Interviewer: The target is stage V sporulation protein S from Streptomyces: MPPYSQYVTTKKPLSEETQMKRKEGEDITVLVKSSTAATSLGSMLARSIYEGKRVTLRAVGASAVNQAAKSIAIAQGFAGPRGHDLWVKPHFFDSDIAGKKVTGVAFRVVDHA

The starting nanobody, numbered sequentially along its chain, is: QVQLQESGGGLVQPGGSLRLSCAASGLSVEFLNVGWFRQAPGKEREFVAMIRNTDDSTDYADSVKGRFTISRDNGKNTVYLQMDSLKPEDTAVYYCAATQSSRSNLRNPNYYTSWGQGTQVTVSS

Folding the sequences together gives this model.
């Protein structure tokens, strides 16, 4: 299916509910790694907040936690002038990553603006 | 805003191999769930494989399990589909697609928000 096929320029556009579903669900979860650029993640986070999405950042290990925390601070710098006030609800998570069970810290980012 | 471009398609004999590439721009693939879908003439688009951003877990359609491998290279911002032991029934246009959605059923193409233009794979003697 080409991206926008049936409901972009066609005579039979998809329903408004289908078009809104194409914009994704409202929850985003990403794995943050020590190699993740905090500026790239911060920009993505800010854009997601502008679009009304809820974002959870998952991190395993101290270096990844550092990148996640920095990205939230960077996102607040972008989002604050637009009236957003980002808060964080931390929690633990368990997952299988690369075939190993791991426990990490997740940061649920909440906009209190 | 996320743009995807497939490459690597072509003509190959049965039993051969191809590697498809899905190059992304606009966002790092490490933040994306990426799937491959295919559509043969006269058939509906079908799920082939996907890789999740949250744990790099993968899922495959039964028809390709053991023959195809999806992988991610964050440094090149590219997702690959290695296709081995190709059969004539694998002939199709292959599309990569991406979404940030946290939905559990990412076999459903309607949950993907960005799509490539497609690359033709033809398996013929």
């Amino acid at each position: 299916m080409p991206p926008y096929s049936q409901y972009v320029t066609t005579k039979k556009p998809l329903s408004e509910e289908t078009q809104m579903k194409r914009k994704e669900g409202e929850d985003i979860t990403v794995l943050v790694k020590s190699s993740t650029a905090a500026t790239s993640l911060g920009s993505m986070l800010a854009r997601s907040i502008y679009e009304g999405k809820r974002v959870t950042l998952r991190a395993v290990g101290a270096s990844a936690v550092n990148q996640a925390a920095k990205s939230i601070a960077i996102a607040q710098g972008f989002a604050g002038p637009r009236g957003h006030d980002l808060w964080v609800k931390p929690h633990f998570f368990d997952s299988d990553i690369a075939g190993k069970k791991v426990t990490g810290v997740a940061f649920r980012v909440v906009d209190h603006a | 805003q996320v743009q995807l471009q497939e490459s690597g398609g072509g003509l190959v004999q049965p039993g051969g191999s191809l590697r498809l590439s899905c190059a992304a721009s606009g966002l790092s693939v490490e933040f994306l769930n990426v799937g491959w879908f295919r559509q043969a003439p006269g058939k509906e688009r079908e799920f082939v494989a996907m890789i999740r951003n949250t744990d790099d877990s993968t899922d495959y359609a039964d028809s390709v399990k053991g023959r195809f491998t999806i992988s991610r290279d964050n440094g090149k911002n590219t997702v690959y589909l290695q296709m081995d032991s190709l059969k004539p029934e694998d002939t199709a246009v292959y599309y990569c697609a991406a979404t940030q959605s946290s939905r559990s059923n990412l076999r459903n193409p309607n949950y993907y928000t960005s799509w490539g233009q497609g690359t033709q794979v033809t398996v013929s003697s």

Designer: All structures here, and every verdict on whether a swap helps binding, are computed rather than measured.

Interviewer: The first trial is L32Y/T54F/Q100L. Binder Thr54 in CDR2 rests against target Thr29, Gln100 in CDR3 meets target Ile28, and Leu32 in CDR1 has no steady partner. What happens?

Designer: Predicted affinity is lower, so the starting design remains the template on which swaps are made. No reliable pose emerges, and none of the three can be blamed individually.

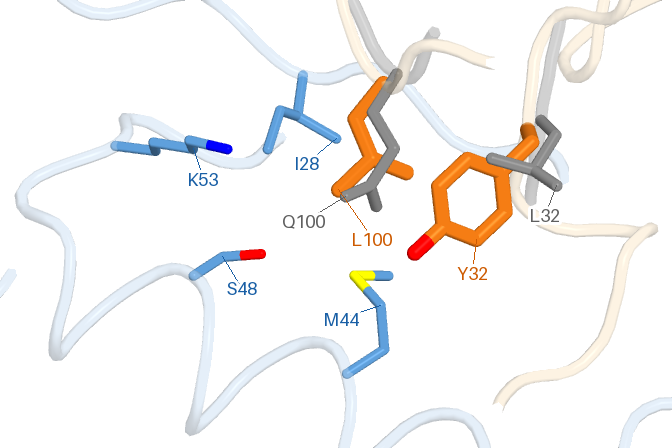
Q100L and L32Y with target Ile28, Met44, Ser48 and Lys53; old side chains are gray, new ones orange and target residues blue. Throughout, dashed lines are the polar contacts of just the one model drawn; only those that persist from model to model count as bonds in the text.

Interviewer: What about F31R/S102I? Binder Phe31 in CDR1 sits among target Val30, Thr36, Ser40, Leu41 and Met44, while Ser102 in CDR3 hydrogen-bonds to target Asp27 and Thr29.

Designer: The pair is inferior by the score, and the binder cannot be placed with confidence. Arginine probably suits that largely nonpolar patch poorly, and isoleucine lacks serine's hydrogen-bonding hydroxyl.

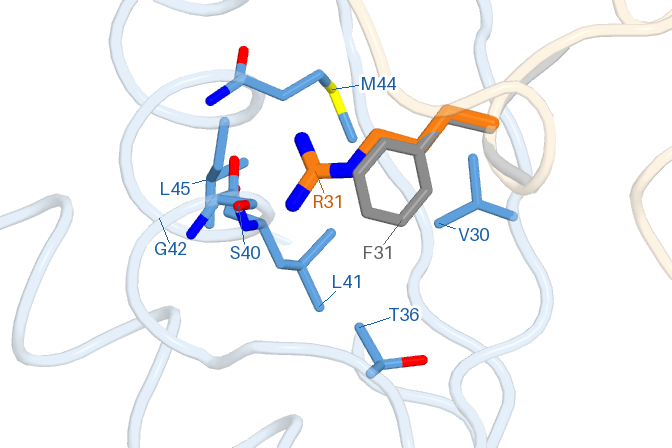
F31R laid onto the earlier pose, among target Val30, Thr36, Leu41 and Met44.

Interviewer: And N33S/T54S/Q100L? Binder Asn33 in CDR1 has no steady contact; Thr54 and Gln100 touch target Thr29 and Ile28, respectively.

Designer: The modelled interface improves greatly, making this the template. Leu100 reaches target Ile28 and Met44, plausibly a better hydrophobic match. Binder Ser54 and Asn53 gain backbone hydrogen bonds to the target strand at Thr29 and Leu31, while Ser33 stays out of contact. Leu100 also features in the first trial, so its companions evidently matter.

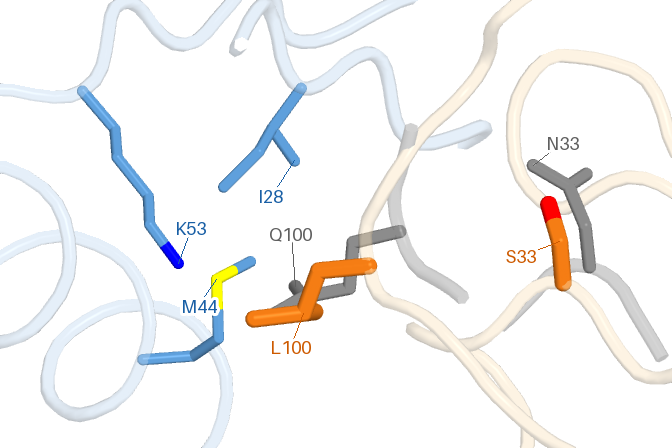
Q100L and N33S with target Ile28, Met44 and Lys53.

Interviewer: How does N53M/S101Y/R103L fare? Binder Asn53 pairs with the backbone of target Leu31. In CDR3, Ser101 grazes target Asp27 and Arg103 bonds to target Gly25's backbone.

Designer: Predicted affinity is much lower, with no dependable pose. Replacing these polar residues with more hydrophobic ones may cost hydrogen bonds and crowd the loops.

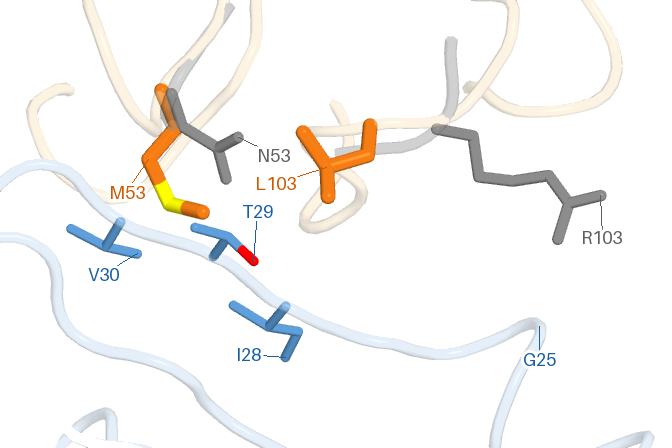
R103L and N53M laid onto the earlier pose, beside target Gly25, Ile28, Thr29 and Val30.

Interviewer: Next is G26S/L32Y, both in CDR1. Gly26 brushes target Arg47, and Leu32 has no lasting contact.

Designer: This is predicted to stabilize the complex and becomes the template. The contacts don't explain why: neither new residue steadily touches the target, and some interactions disappear, including binder Leu27's with target Met44 and binder Ser54's backbone bond to target Thr29.

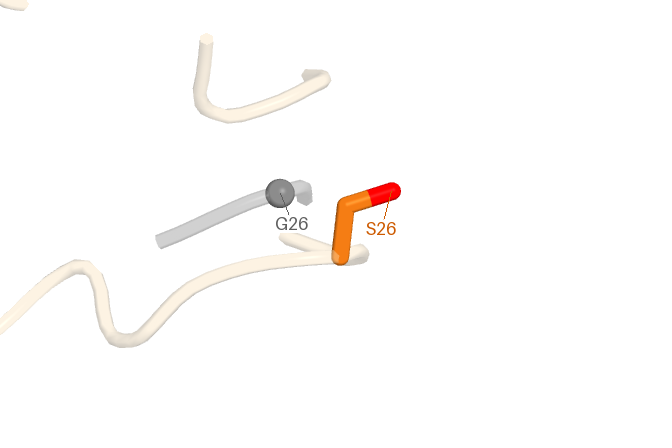
G26S, with no target residue near enough to draw.

Interviewer: What of S54D/T113D? Binder Ser54 lies against target Thr29, while Thr113 in CDR3 has no steady partner.

Designer: Predicted affinity is higher, and both swaps carry forward. Asp54 still touches target Thr29, and its backbone bonds to target Arg58. Binder Ser101 settles against target Gly25, and binder Ser102 gains bonds to target Asp27. Asp113 makes no steady contact, but either swap could be responsible.

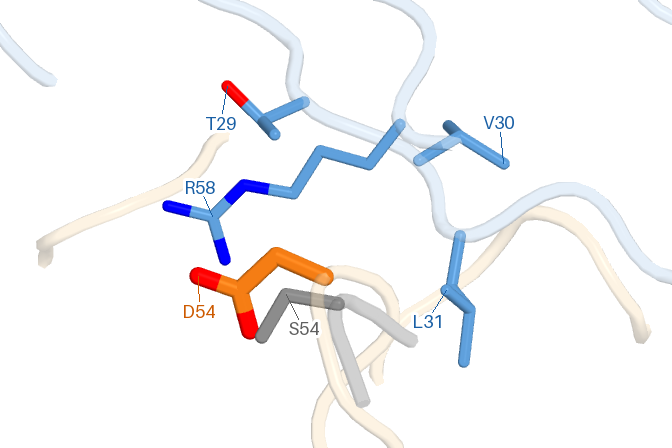
S54D with target Thr29, Val30, Leu31 and Arg58.

Interviewer: Then comes D54S/T99V. Binder Asp54 has those contacts with target Thr29 and Arg58; Val replaces a CDR3 threonine with no steady partner.

Designer: It is superior by the score and becomes the template. Ser54 keeps both contacts, so they don't require aspartate's charge. Binder Asn108 and Tyr111 now engage target Glu17. Val99 has no lasting contact, though it might help shape CDR3.

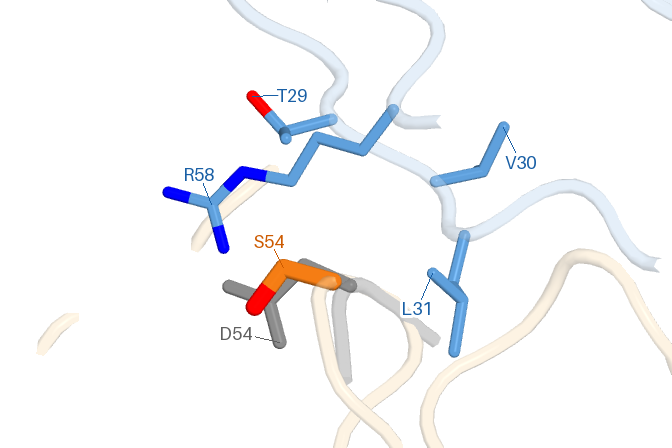
D54S with target Thr29, Val30, Leu31 and Arg58.

Interviewer: And S54D/R103S? Binder Ser54 contacts target Thr29 and Arg58, and binder Arg103 now bonds to the backbone of target Lys21, in a helix.

Designer: The modelled interface deteriorates sharply. Asp54 preserves its position's contacts, but Ser103 holds nothing, the pose shifts, and CDR3 loses bonds to target Gly25 and Asp27. Since Asp54 is tolerated earlier, losing the long arginine is the likelier cause.

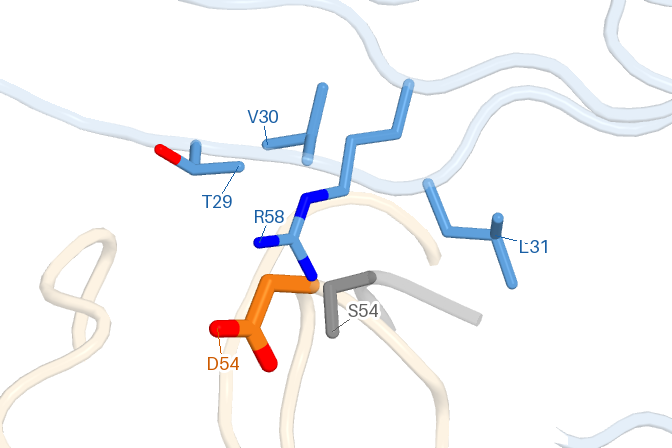
S54D beside target Thr29, Val30, Leu31 and Arg58.

Interviewer: What does D55F/D56G do in CDR2? Asp55 only skims target Leu31, Arg58, Ser95 and Ile97; Asp56 forms a salt bridge with target Lys33.

Designer: It is predicted to destabilize the complex severely. Phe55 lies against target Thr29, Val30 and Leu31, but the pose moves, the salt bridge goes, and binder Asn53 loses its backbone pairing with target Leu31. The added packing apparently cannot repay those losses.

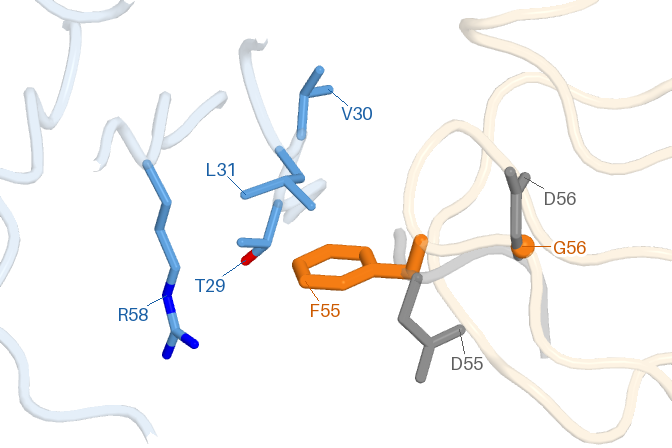
D55F and D56G, the old binder laid onto the new pose, with target Thr29, Val30, Leu31 and Arg58.

Interviewer: How about D55W/S102Q? Binder Asp55 has those same glancing contacts, and Ser102 bonds to target Asp27's backbone through both its own backbone and its side chain.

Designer: That is far inferior by the score, and its placement is uncertain. Glutamine may be too long for serine's close bonding, or tryptophan too bulky beside the target's strands.

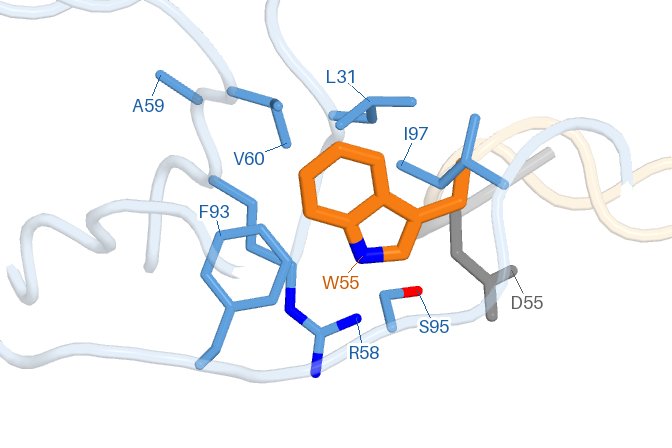
D55W laid onto the earlier pose, near target Leu31, Arg58, Ser95 and Ile97.

Interviewer: Take R103F/N110D, in CDR3. Both old residues hydrogen-bond to target Lys21, and Asn110 also bonds to target Glu17.

Designer: Predicted affinity is far lower. The pose shifts, and neither replacement keeps a steady contact. Phenylalanine cannot donate arginine's hydrogen bond, and aspartate may be repelled by target Glu17.

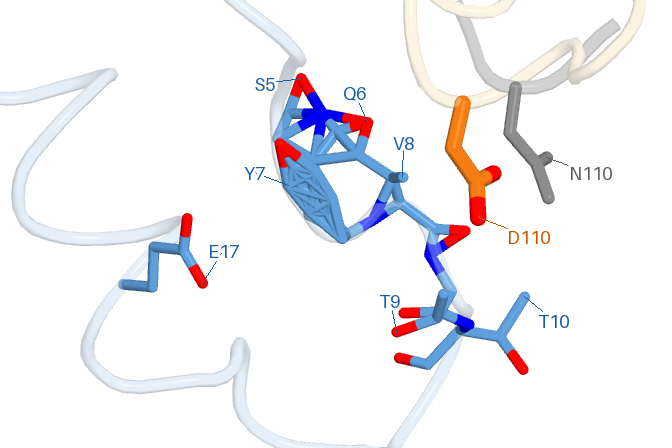
N110D with target Glu17 and the stretch from Ser5 to Thr10.

Interviewer: And S28F/S101F? Ser28 in CDR1 lightly touches target Ser40; binder Ser101 nestles against target Gly25 and bonds to its backbone.

Designer: These swaps are predicted to destabilize the complex greatly, leaving no trustworthy pose. I suspect a ring cannot fit where Ser101 approaches the target so closely, though Phe28 may contribute.

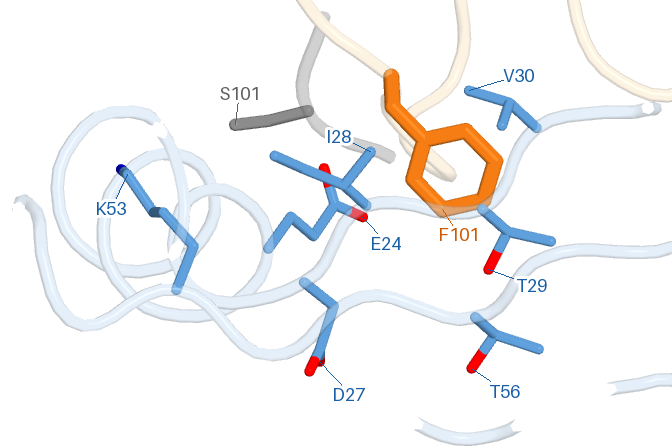
S101F laid onto the earlier pose, near target Glu24, Asp27, Ile28 and Lys53.

Interviewer: What happens with S54D/Y111F? Binder Ser54 meets target Thr29 and Arg58, and Tyr111 in CDR3 leans on target Glu17 and Lys21.

Designer: Predicted affinity is essentially unchanged, so the template stays. Asp54 keeps the same contacts, while Phe111 retains both partners and adds target Met20. The ring seems to matter more than its hydroxyl.

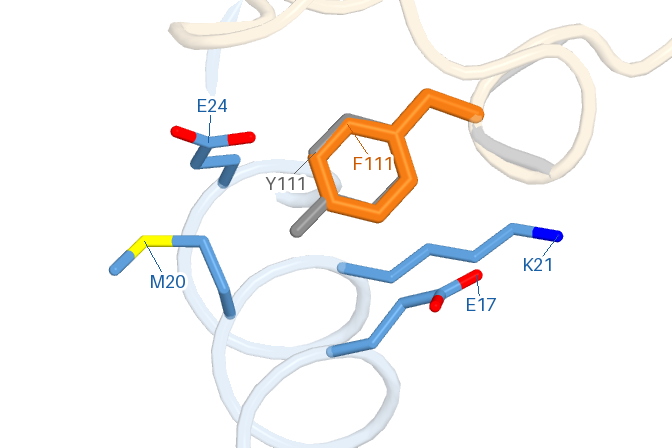
Y111F with target Glu17, Met20, Lys21 and Glu24.

Interviewer: Consider N53M/D56Y/S104R. Binder Asn53 runs along target Thr29 to Leu31, Asp56 pairs with target Lys33, and Ser104 in CDR3 hydrogen-bonds to target Glu24.

Designer: By the score it is greatly inferior, with no reliable pose to inspect. Arginine might seem a natural partner for glutamate, but may overshoot where serine fits. The other swaps remove a hydrogen-bonding amide and a negative charge, so the cause is unresolved.

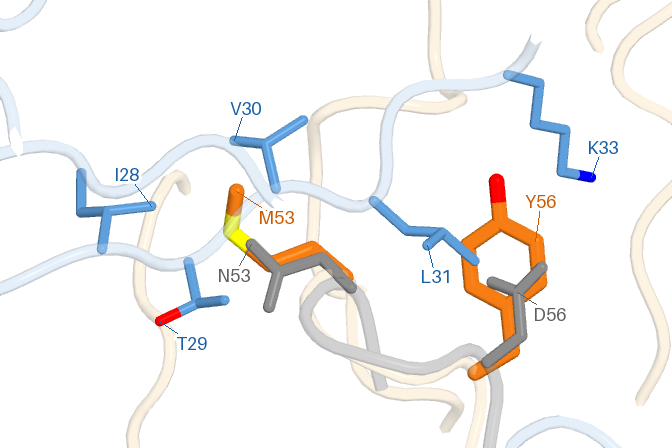
N53M and D56Y with target Thr29, Val30, Leu31 and Lys33.

Interviewer: What about S26G/S33N? It restores two starting CDR1 residues, and neither serine steadily touches the target.

Designer: The modelled interface deteriorates. Neither restored residue makes steady contact, but binder Asn53 no longer rests on target Val30. An indirect effect on loop shape is plausible, though the contacts explain little.

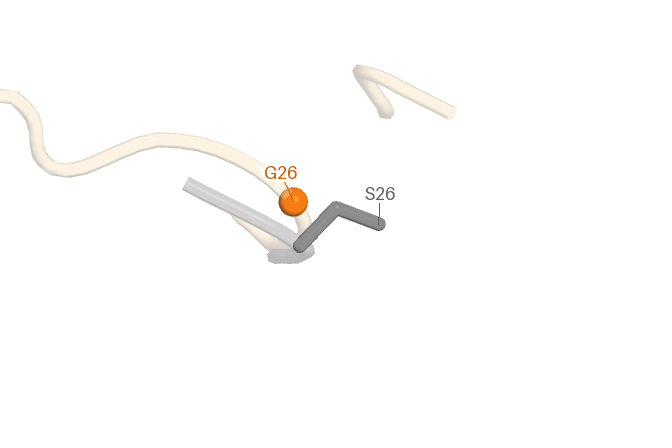
S26G, with no target residue within drawing range.

Interviewer: And S54D/S104K/D113S? Binder Ser54 contacts target Thr29 and Arg58, binder Ser104 bonds to target Glu24, and Asp113 has no steady partner.

Designer: Much lower predicted affinity results. Lys104 and Ser113 have no lasting contacts, Asp54 loses the bond to target Arg58, and CDR3 gives up bonds to target Glu17, Lys21 and Asp27 while gaining one to target Thr29. As with arginine, a long basic side chain at 104 may simply not fit.

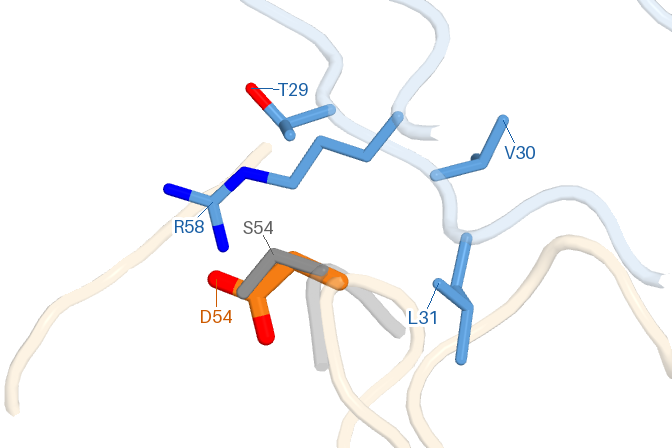
S54D near target Thr29, Val30, Leu31 and Arg58.

Interviewer: Which design is best overall?

Designer: The template from the seventh trial, carrying G26S/L32Y/N33S/T54S/T99V/Q100L/T113D. Its predicted affinity is far higher than the starting design's, and its interface is confidently modelled. Its sequence is: QVQLQESGGGLVQPGGSLRLSCAASSLSVEFYSVGWFRQAPGKEREFVAMIRNSDDSTDYADSVKGRFTISRDNGKNTVYLQMDSLKPEDTAVYYCAAVLSSRSNLRNPNYYDSWGQGTQVTVSS

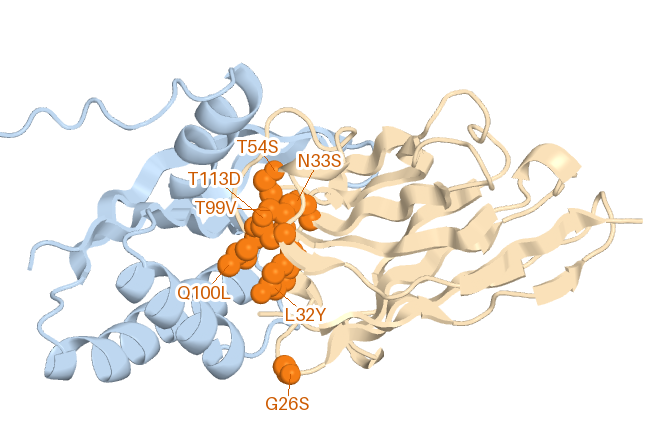
The whole final complex, target pale blue and binder pale orange, with side chains that differ from the start as orange spheres.

Interviewer: So what does this target want from a binder?

Designer: The predictions favor hydrophobic side chains at binder positions 31 and 100: phenylalanine against target Leu41 and Met44, and leucine against target Ile28 and Met44. Nearby, binder Glu30 bonds to target Thr36. In CDR2 they favor Asn53 along the target's Thr29 to Leu31 strand, a compact serine or aspartate at 54, and Asp56 opposite target Lys33.

In CDR3 they favor small hydrogen-bonding serines at 101, 102 and 104, facing target Gly25, Asp27 and Glu24. Binder Arg103, Asn108, Asn110 and an aromatic ring at 111 hold the target helix around Glu17 and Lys21. Binder Ser26 and Ser33 seem worth keeping despite lacking steady contacts.

They disfavor a charge at 31, large aromatics at 55, longer replacements for those CDR3 serines, and giving up Asn53, Asp56 or Arg103. Because every trial combines swaps, each single-position preference remains an inference.